Tuning a two-helix minibinder against a DUF302 protein

The target is a DUF302 domain-containing protein from the Bacteria candidate phyla, and the sequence here may be just one domain of it. Its site draws on helices, strands and loops, mixing greasy side chains with charged ones.

Target sequence: MHPTDFIYVVESKRGVREALVSVWKTAMAAGWTVVGDYDLTSLLVASGSPKEIKSIDICRPELARPFVGAEMLTALCMPCSVLIYSDNGVTKLAAMRPSVVMPKLFEKATQAVGDLAEQVDHELKDILEKAK

The starting minibinder, 70 residues long: MNLKGKTKKERKEAAIIILMIGDLIALKQIADAYEKTPKSDEKKRKALVELAKNVVEETMKRYKEIMESN

A model of the two together, with the target as the first chain:
């Protein structure tokens, strides 16, 4: 299994820093909460390289609570992490797809909450598409 | 509702997803510690970079092991 089987990736017209701000603003406008953001560049990118990588964690608690109610361990997936990185001068936004990940890890809980994983996936995809 | 047990492919897929979630959690924790470490403490900042490198290397090794398991 390759990561592209469960990760949504879009290209952004923005620089990495601008894309982070755009995701922040777009998530907030959609009623999502920004839990935190992280600069991974100094840890993962060689000195002198122009590459950047950041992460921003976003969550909509109203959509997360039914999952946690069905299975407490789903909380391990509860902020959606969005990676924002440069790849050959092109900024990309990437996130794991809840509609793929949740039924694979928590099949019973996912079935118990109806089509909630698809709803979260749709909202996440919409945020990324608007922020790009 | 399908109550049948997971196939080998499905178990590998779940294992890879869990591995990547754990990798990202660890890297975010290291990033938080790095940001809180004064720039003047070069020894600790360098140790955190090395720790992040080791996390990624171990993740890639485990990914290969999962993909090659029978």

The structures are all models, so every effect on binding is a prediction and not a measurement.

The binder's first helix makes most of the contacts, running from the target's F6, K104 and L105 past M96 to Y38 and D57. Both binder helices meet the target's L43. Swap positions always refer to the binder. Each design is built on the current lead, initially the starting sequence, and its swaps carry forward only if it improves on that lead.

The first design swaps K to R at position 6 and I to M at position 16. Predicted affinity is much lower. In the binder's opening loop, R6 keeps the salt bridge to the target's E107 and adds hydrogen bonds to the backbone of target P103 and K104. Binder M16, however, leaves the target's F6 for its M1. Losing that aromatic partner may outweigh the gains, though the swaps cannot be judged separately.

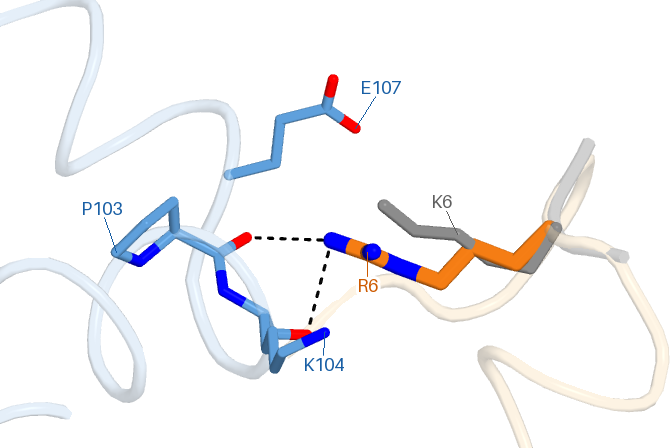
K to R at position 6 near target P103, K104 and E107, with the old side chain gray, the new one orange and target residues blue. Only one of the repeated predictions is pictured each time, with dashes for its possible hydrogen bonds; the text goes by what most predictions agree on, which may be fewer bonds.

Next come N to T at position 2, E to L at 13 and A to R at 14. This design is far less likely to bind, by the model, and has no reliable placement. Leucine cannot replace the salt bridge from binder E13 to target K104, and arginine brings a positive charge near that same lysine.

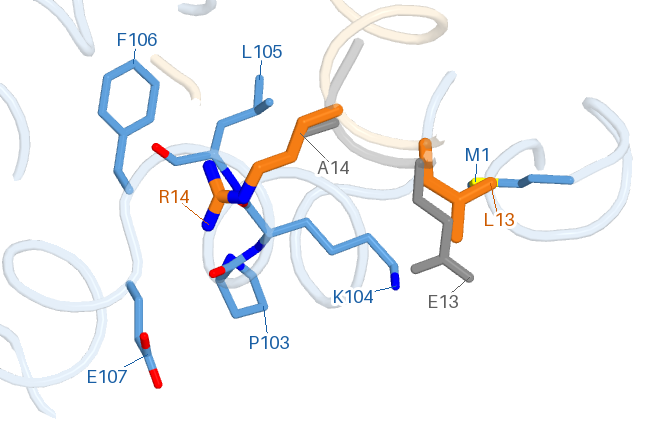
E to L at 13 and A to R at 14, overlaid on the earlier pose near target M1, K104 and L105.

Swapping I to L at position 16, L to N at 24 and M to E at 67 is predicted to be harmful. Binder E67 gains a hydrogen bond to the backbone of target M1, and N24 only grazes target S81, as the leucine did. Binder L16 loses its packing against target F6, a plausible cost.

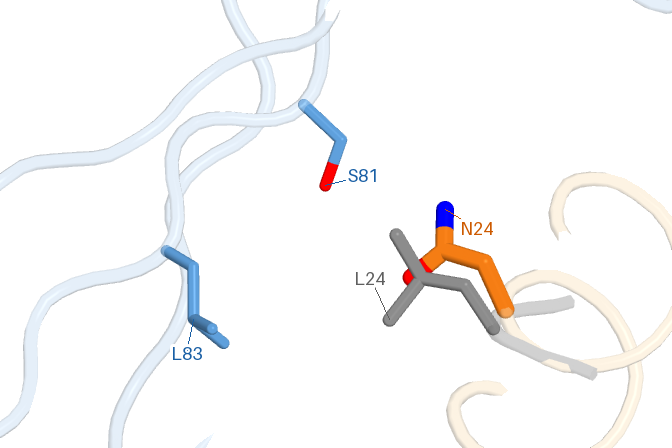
L to N at position 24, beside target S81 and L83.

Pairing I to L at position 16 with V to I at 56 is predicted to destabilize the complex severely. The model finds no convincing arrangement. Binder V56 only brushed target L44, while I16 rested on target F6. Isoleucine branches nearer the backbone than leucine, and that shape may matter here.

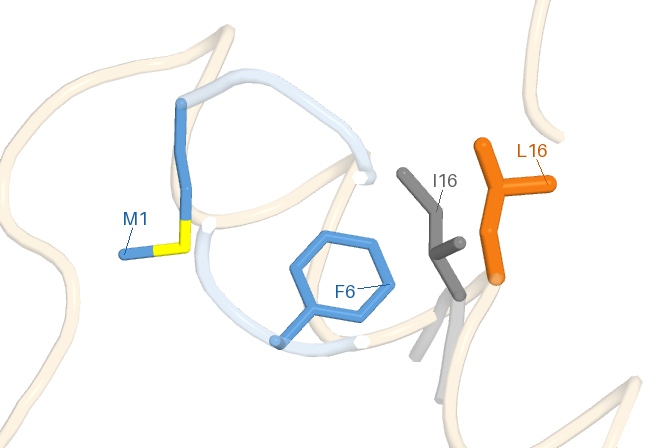
I to L at position 16, with target M1 and F6.

With M to V at position 1, K to R at 28 and A to S at 52, predicted affinity is lower. Binder R28 retains the salt bridge to target D57 and the packing on Y38, but drops lysine's hydrogen bond to target S81. Binder S52 trades packing on target L43 for a bond to its backbone, and position 1 still has no steady partner. Preserving charge evidently does not preserve every contact.

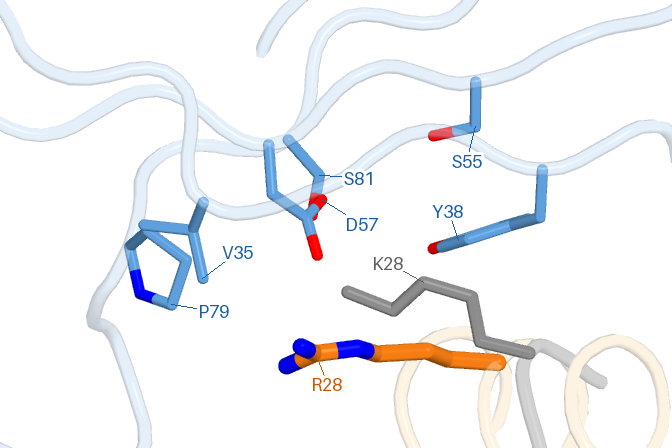
K to R at position 28, among target Y38, D57 and S81.

Another design combines N to K at position 2, K to N at 6 and K to F at 28. By the model it is much less likely to bind, with no dependable pose. Both replaced lysines formed salt bridges, to the target's E107 and D57 respectively, and neutral side chains can supply neither.

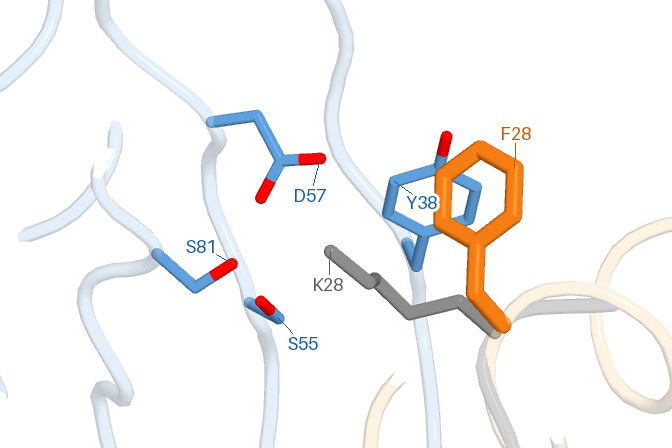
K to F at position 28, overlaid on the earlier pose with target Y38, D57 and S81.

Changing K to D at position 6, E to I at 13 and V to T at 49 is predicted to be very harmful. The binder's placement becomes uncertain. Aspartate could repel target E107, isoleucine cannot pair with target K104, and threonine puts a hydroxyl where valine lay against target L43.

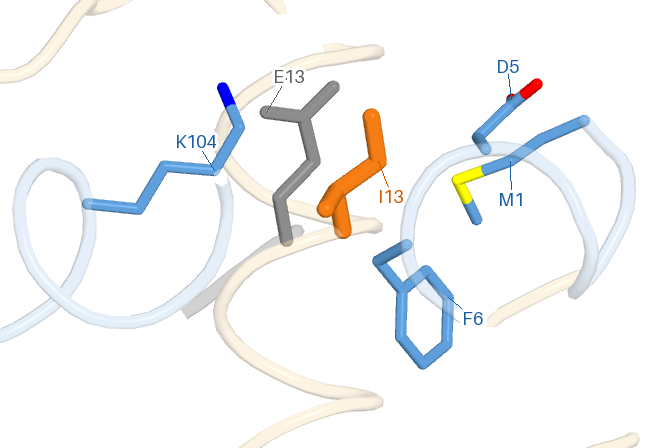
E to I at position 13, near target M1, F6 and K104.

Now I goes to V at position 17, M to A at 20 and L to V at 24. Predicted affinity falls steeply, and no clear pose emerges. Binder I17 nestled among the target's M1, F6, V101, K104 and L105, while binder M20 reached target F6 and M96. Shrinking these side chains probably leaves the greasy surface underfilled.

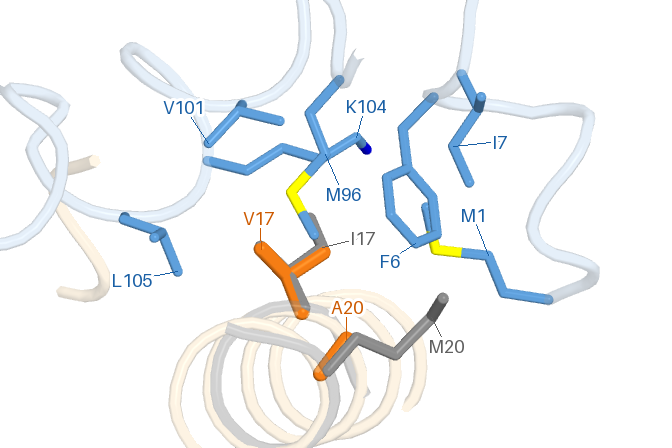
I to V at 17 and M to A at 20, overlaid on the earlier pose with target F6, M96, V101 and L105.

The swaps E to Y at position 13, L to Q at 27 and Y to L at 63 are predicted to destabilize the complex greatly. No trustworthy model results. The charge facing target K104 is gone again, and polar glutamine replaces a leucine that leaned on target L44. Binder Y63 had only slight contact with target M1.

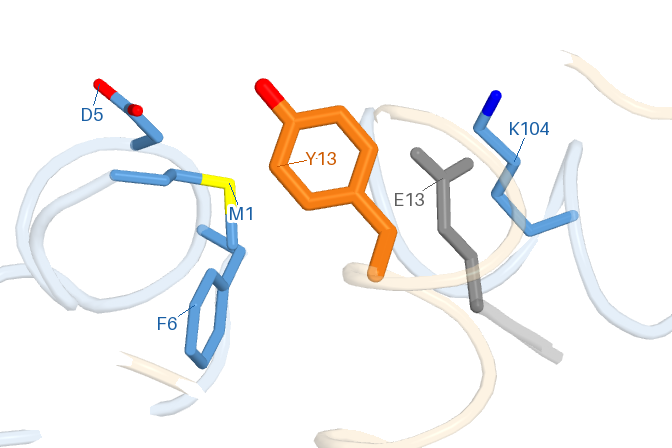
E to Y at position 13, alongside target M1, F6 and K104.

A design with A to M at position 14, M to N at 20 and A to F at 52 is far less likely to bind, by the model. It does not settle on the target. Asparagine seems a poor partner for the target's nonpolar F6 and M96, and phenylalanine may not fit where a small alanine met target L43.

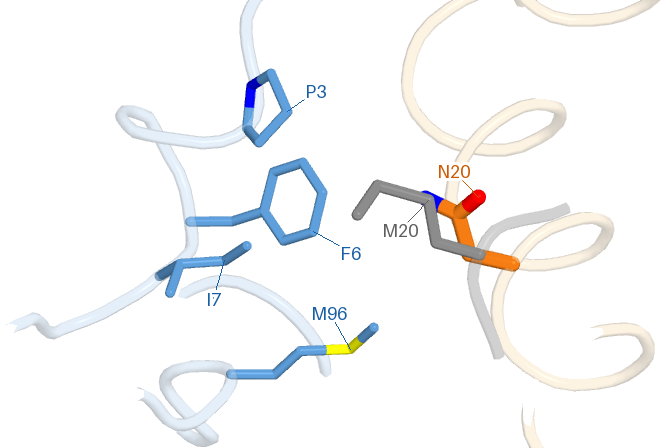
M to N at position 20, overlaid on the earlier pose with target P3, F6 and M96.

Taking K to E at position 6, M to W at 20 and K to Y at 28 makes predicted affinity much lower. The pose is unresolved. The salt bridges to target E107 and D57 can no longer form, which could be explanation enough, so this says little about tryptophan beside target F6.

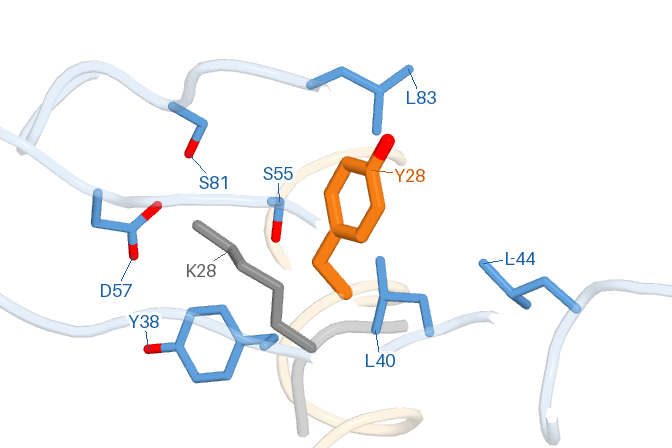
K to Y at position 28, near target Y38, D57 and S81.

Swapping K to L at position 6, I to L at 17 and V to I at 49 is predicted to do serious harm. The model cannot place this binder with confidence. Two swaps look mild, but they reshape side chains fitted against the target's F6 and L105 patch and its L43, while leucine at 6 removes the charge facing target E107.

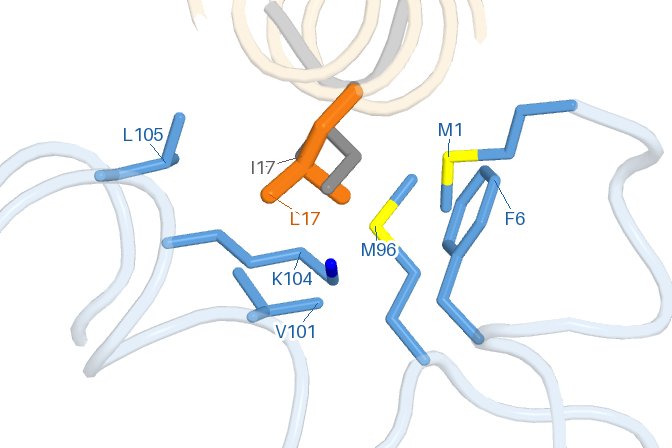
I to L at position 17, overlaid on the earlier pose with target F6, V101, K104 and L105.

The next design takes M to L at position 1, I to M at 18 and K to Q at 53. It is more likely to bind, by the model, and becomes the current lead. Binder L1 packs against target L105 and F106, where methionine had no steady contact. Binder M18 stays on target L105, and Q53 brushes target L43. The added nonpolar contact may help, even though binder E35 now sits near the like-charged target D39, but no swap can be credited alone.

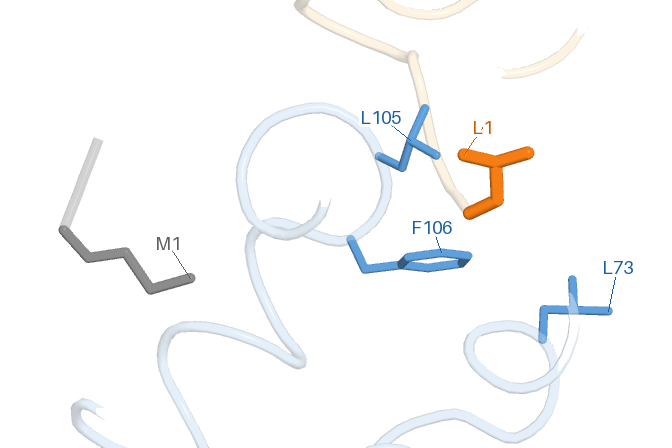
M to L at position 1 near target L73, L105 and F106, with the old binder overlaid on the new pose.

On this new lead, A to Y at position 31 and M to A at 67 are predicted to be harmless, without a clear gain, so neither is kept. Binder Y31 extends alanine's contact with target Y38 to D39, L40 and L43, and binder Y63 bonds to the backbone of target M1. Meanwhile binder K28 packs less against target D57, and position 67 loses its faint touch on target M1. These changes may roughly cancel.

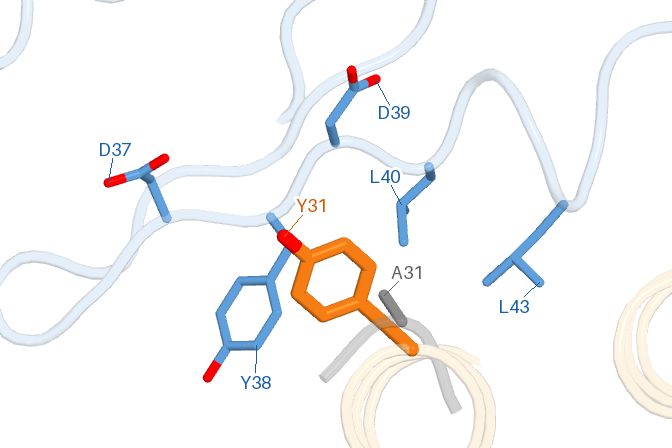
A to Y at position 31, beside target Y38, D39, L40 and L43.

Combining I to V at position 21, K to R at 28 and Y to W at 34 is predicted to destabilize the complex sharply. No credible pose remains. Valine shortens the reach toward target M96, tryptophan adds bulk against target S42 and L43, and arginine earlier missed the bond to target S81. Any of these could contribute.

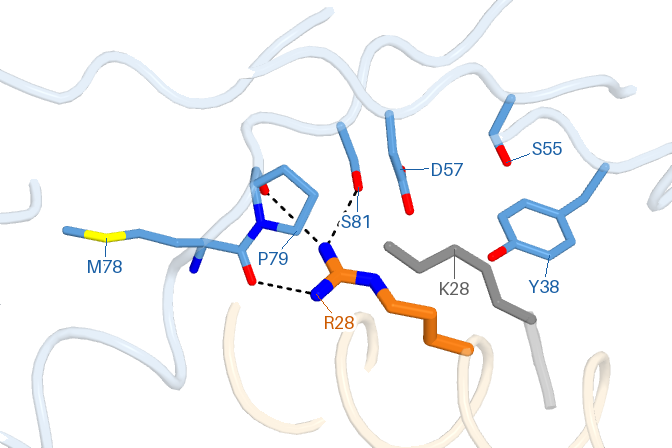
K to R at position 28, shown with target Y38, D57 and S81.

With L to A at position 1, I to Y at 17 and L to F at 27, predicted affinity is far lower and the placement is doubtful. Alanine probably cannot reach target L105 and F106, while the two rings may crowd the spaces beside target V101 and L44.

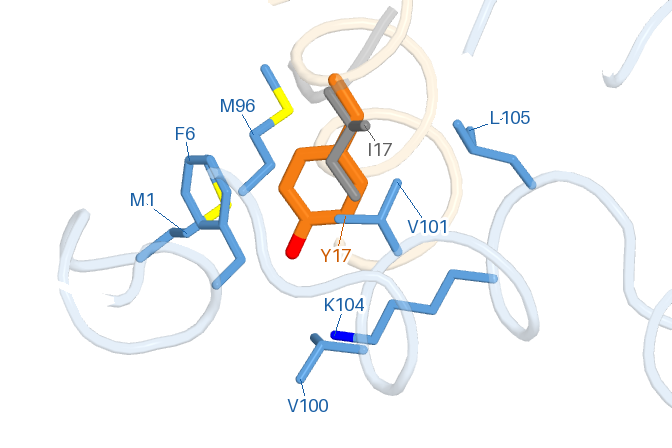
I to Y at position 17, among target F6, V101, K104 and L105.

Swapping M to F at position 20 and I to L at 30 is predicted to be helpful, and this design takes over as the current lead. Binder F20 keeps target F6 and exchanges M96 for P3. Aromatic rings often sit well against proline and other rings, which may be the benefit. Binder L30 touches target L43 more lightly than isoleucine did. Elsewhere, binder Y63 bonds to the backbone of target M1 and binder E35 no longer sits close to target D39, so the gain may have several sources.

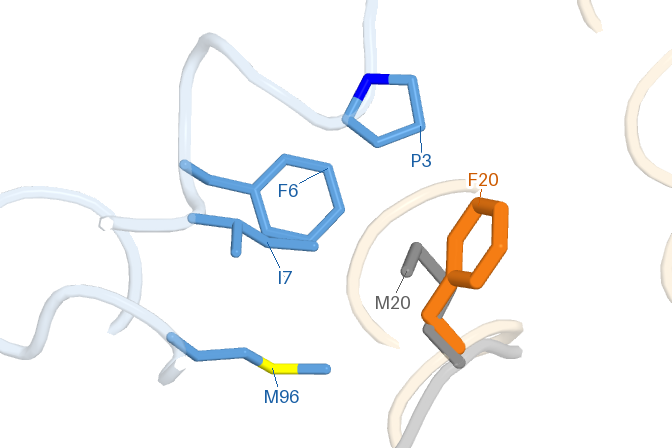
M to F at position 20, with target P3, F6 and M96.

Changing I to V at position 16 and L to H at 24 leaves predicted affinity about the same, and the current lead stands. Binder V16, branched like isoleucine, holds on to target F6. Binder H24 replaces a glancing contact with target S81 with a hydrogen bond to S55, without an evident net benefit.

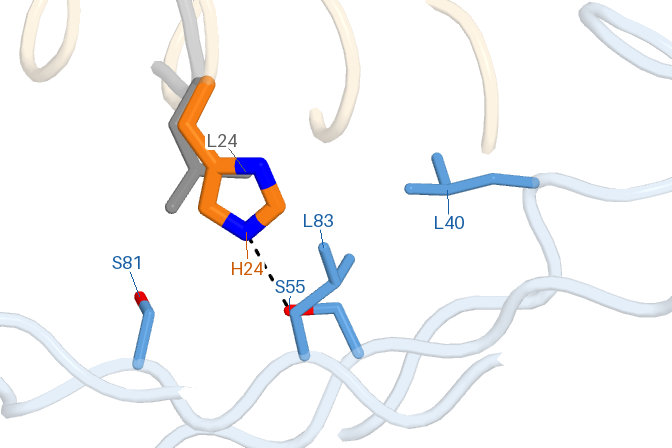
L to H at position 24, near target S55, S81 and L83.

The best design overall carries M to L at position 1, I to M at 18, M to F at 20, I to L at 30 and K to Q at 53. By the model it is far more likely to bind than the start, and its predicted interface is confident.

Its sequence: LNLKGKTKKERKEAAIIMLFIGDLIALKQLADAYEKTPKSDEKKRKALVELAQNVVEETMKRYKEIMESN

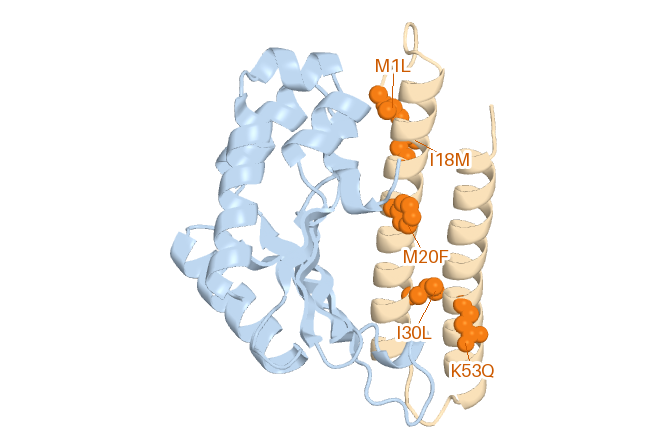
The whole final complex, with the target pale blue, the binder pale orange and side chains that differ from the start as orange spheres.

Since the swaps came in groups, the lessons for single positions are inferences. The predictions favor well-fitted nonpolar side chains along the binder's first helix: isoleucine or valine at 16 on target F6, isoleucine at 17 between target F6 and L105, phenylalanine at 20 on target P3 and F6, and isoleucine at 21 on target M96. Binder L1 and M18 also cover target L105. Farther along, binder L27, Y34, V49 and A52 cover target L43 and L44, while position 31 accepts alanine or tyrosine against target Y38.

They also favor complementary charges: binder K6 for target E107, binder E13 for target K104, and binder K28 for target D57, with its hydrogen bond to S81. The modeled results argue against removing or reversing those charges, substituting arginine for those lysines, reshaping I17, or putting a small or polar residue at 20. An extra hydrogen bond alone is no assurance of higher predicted affinity.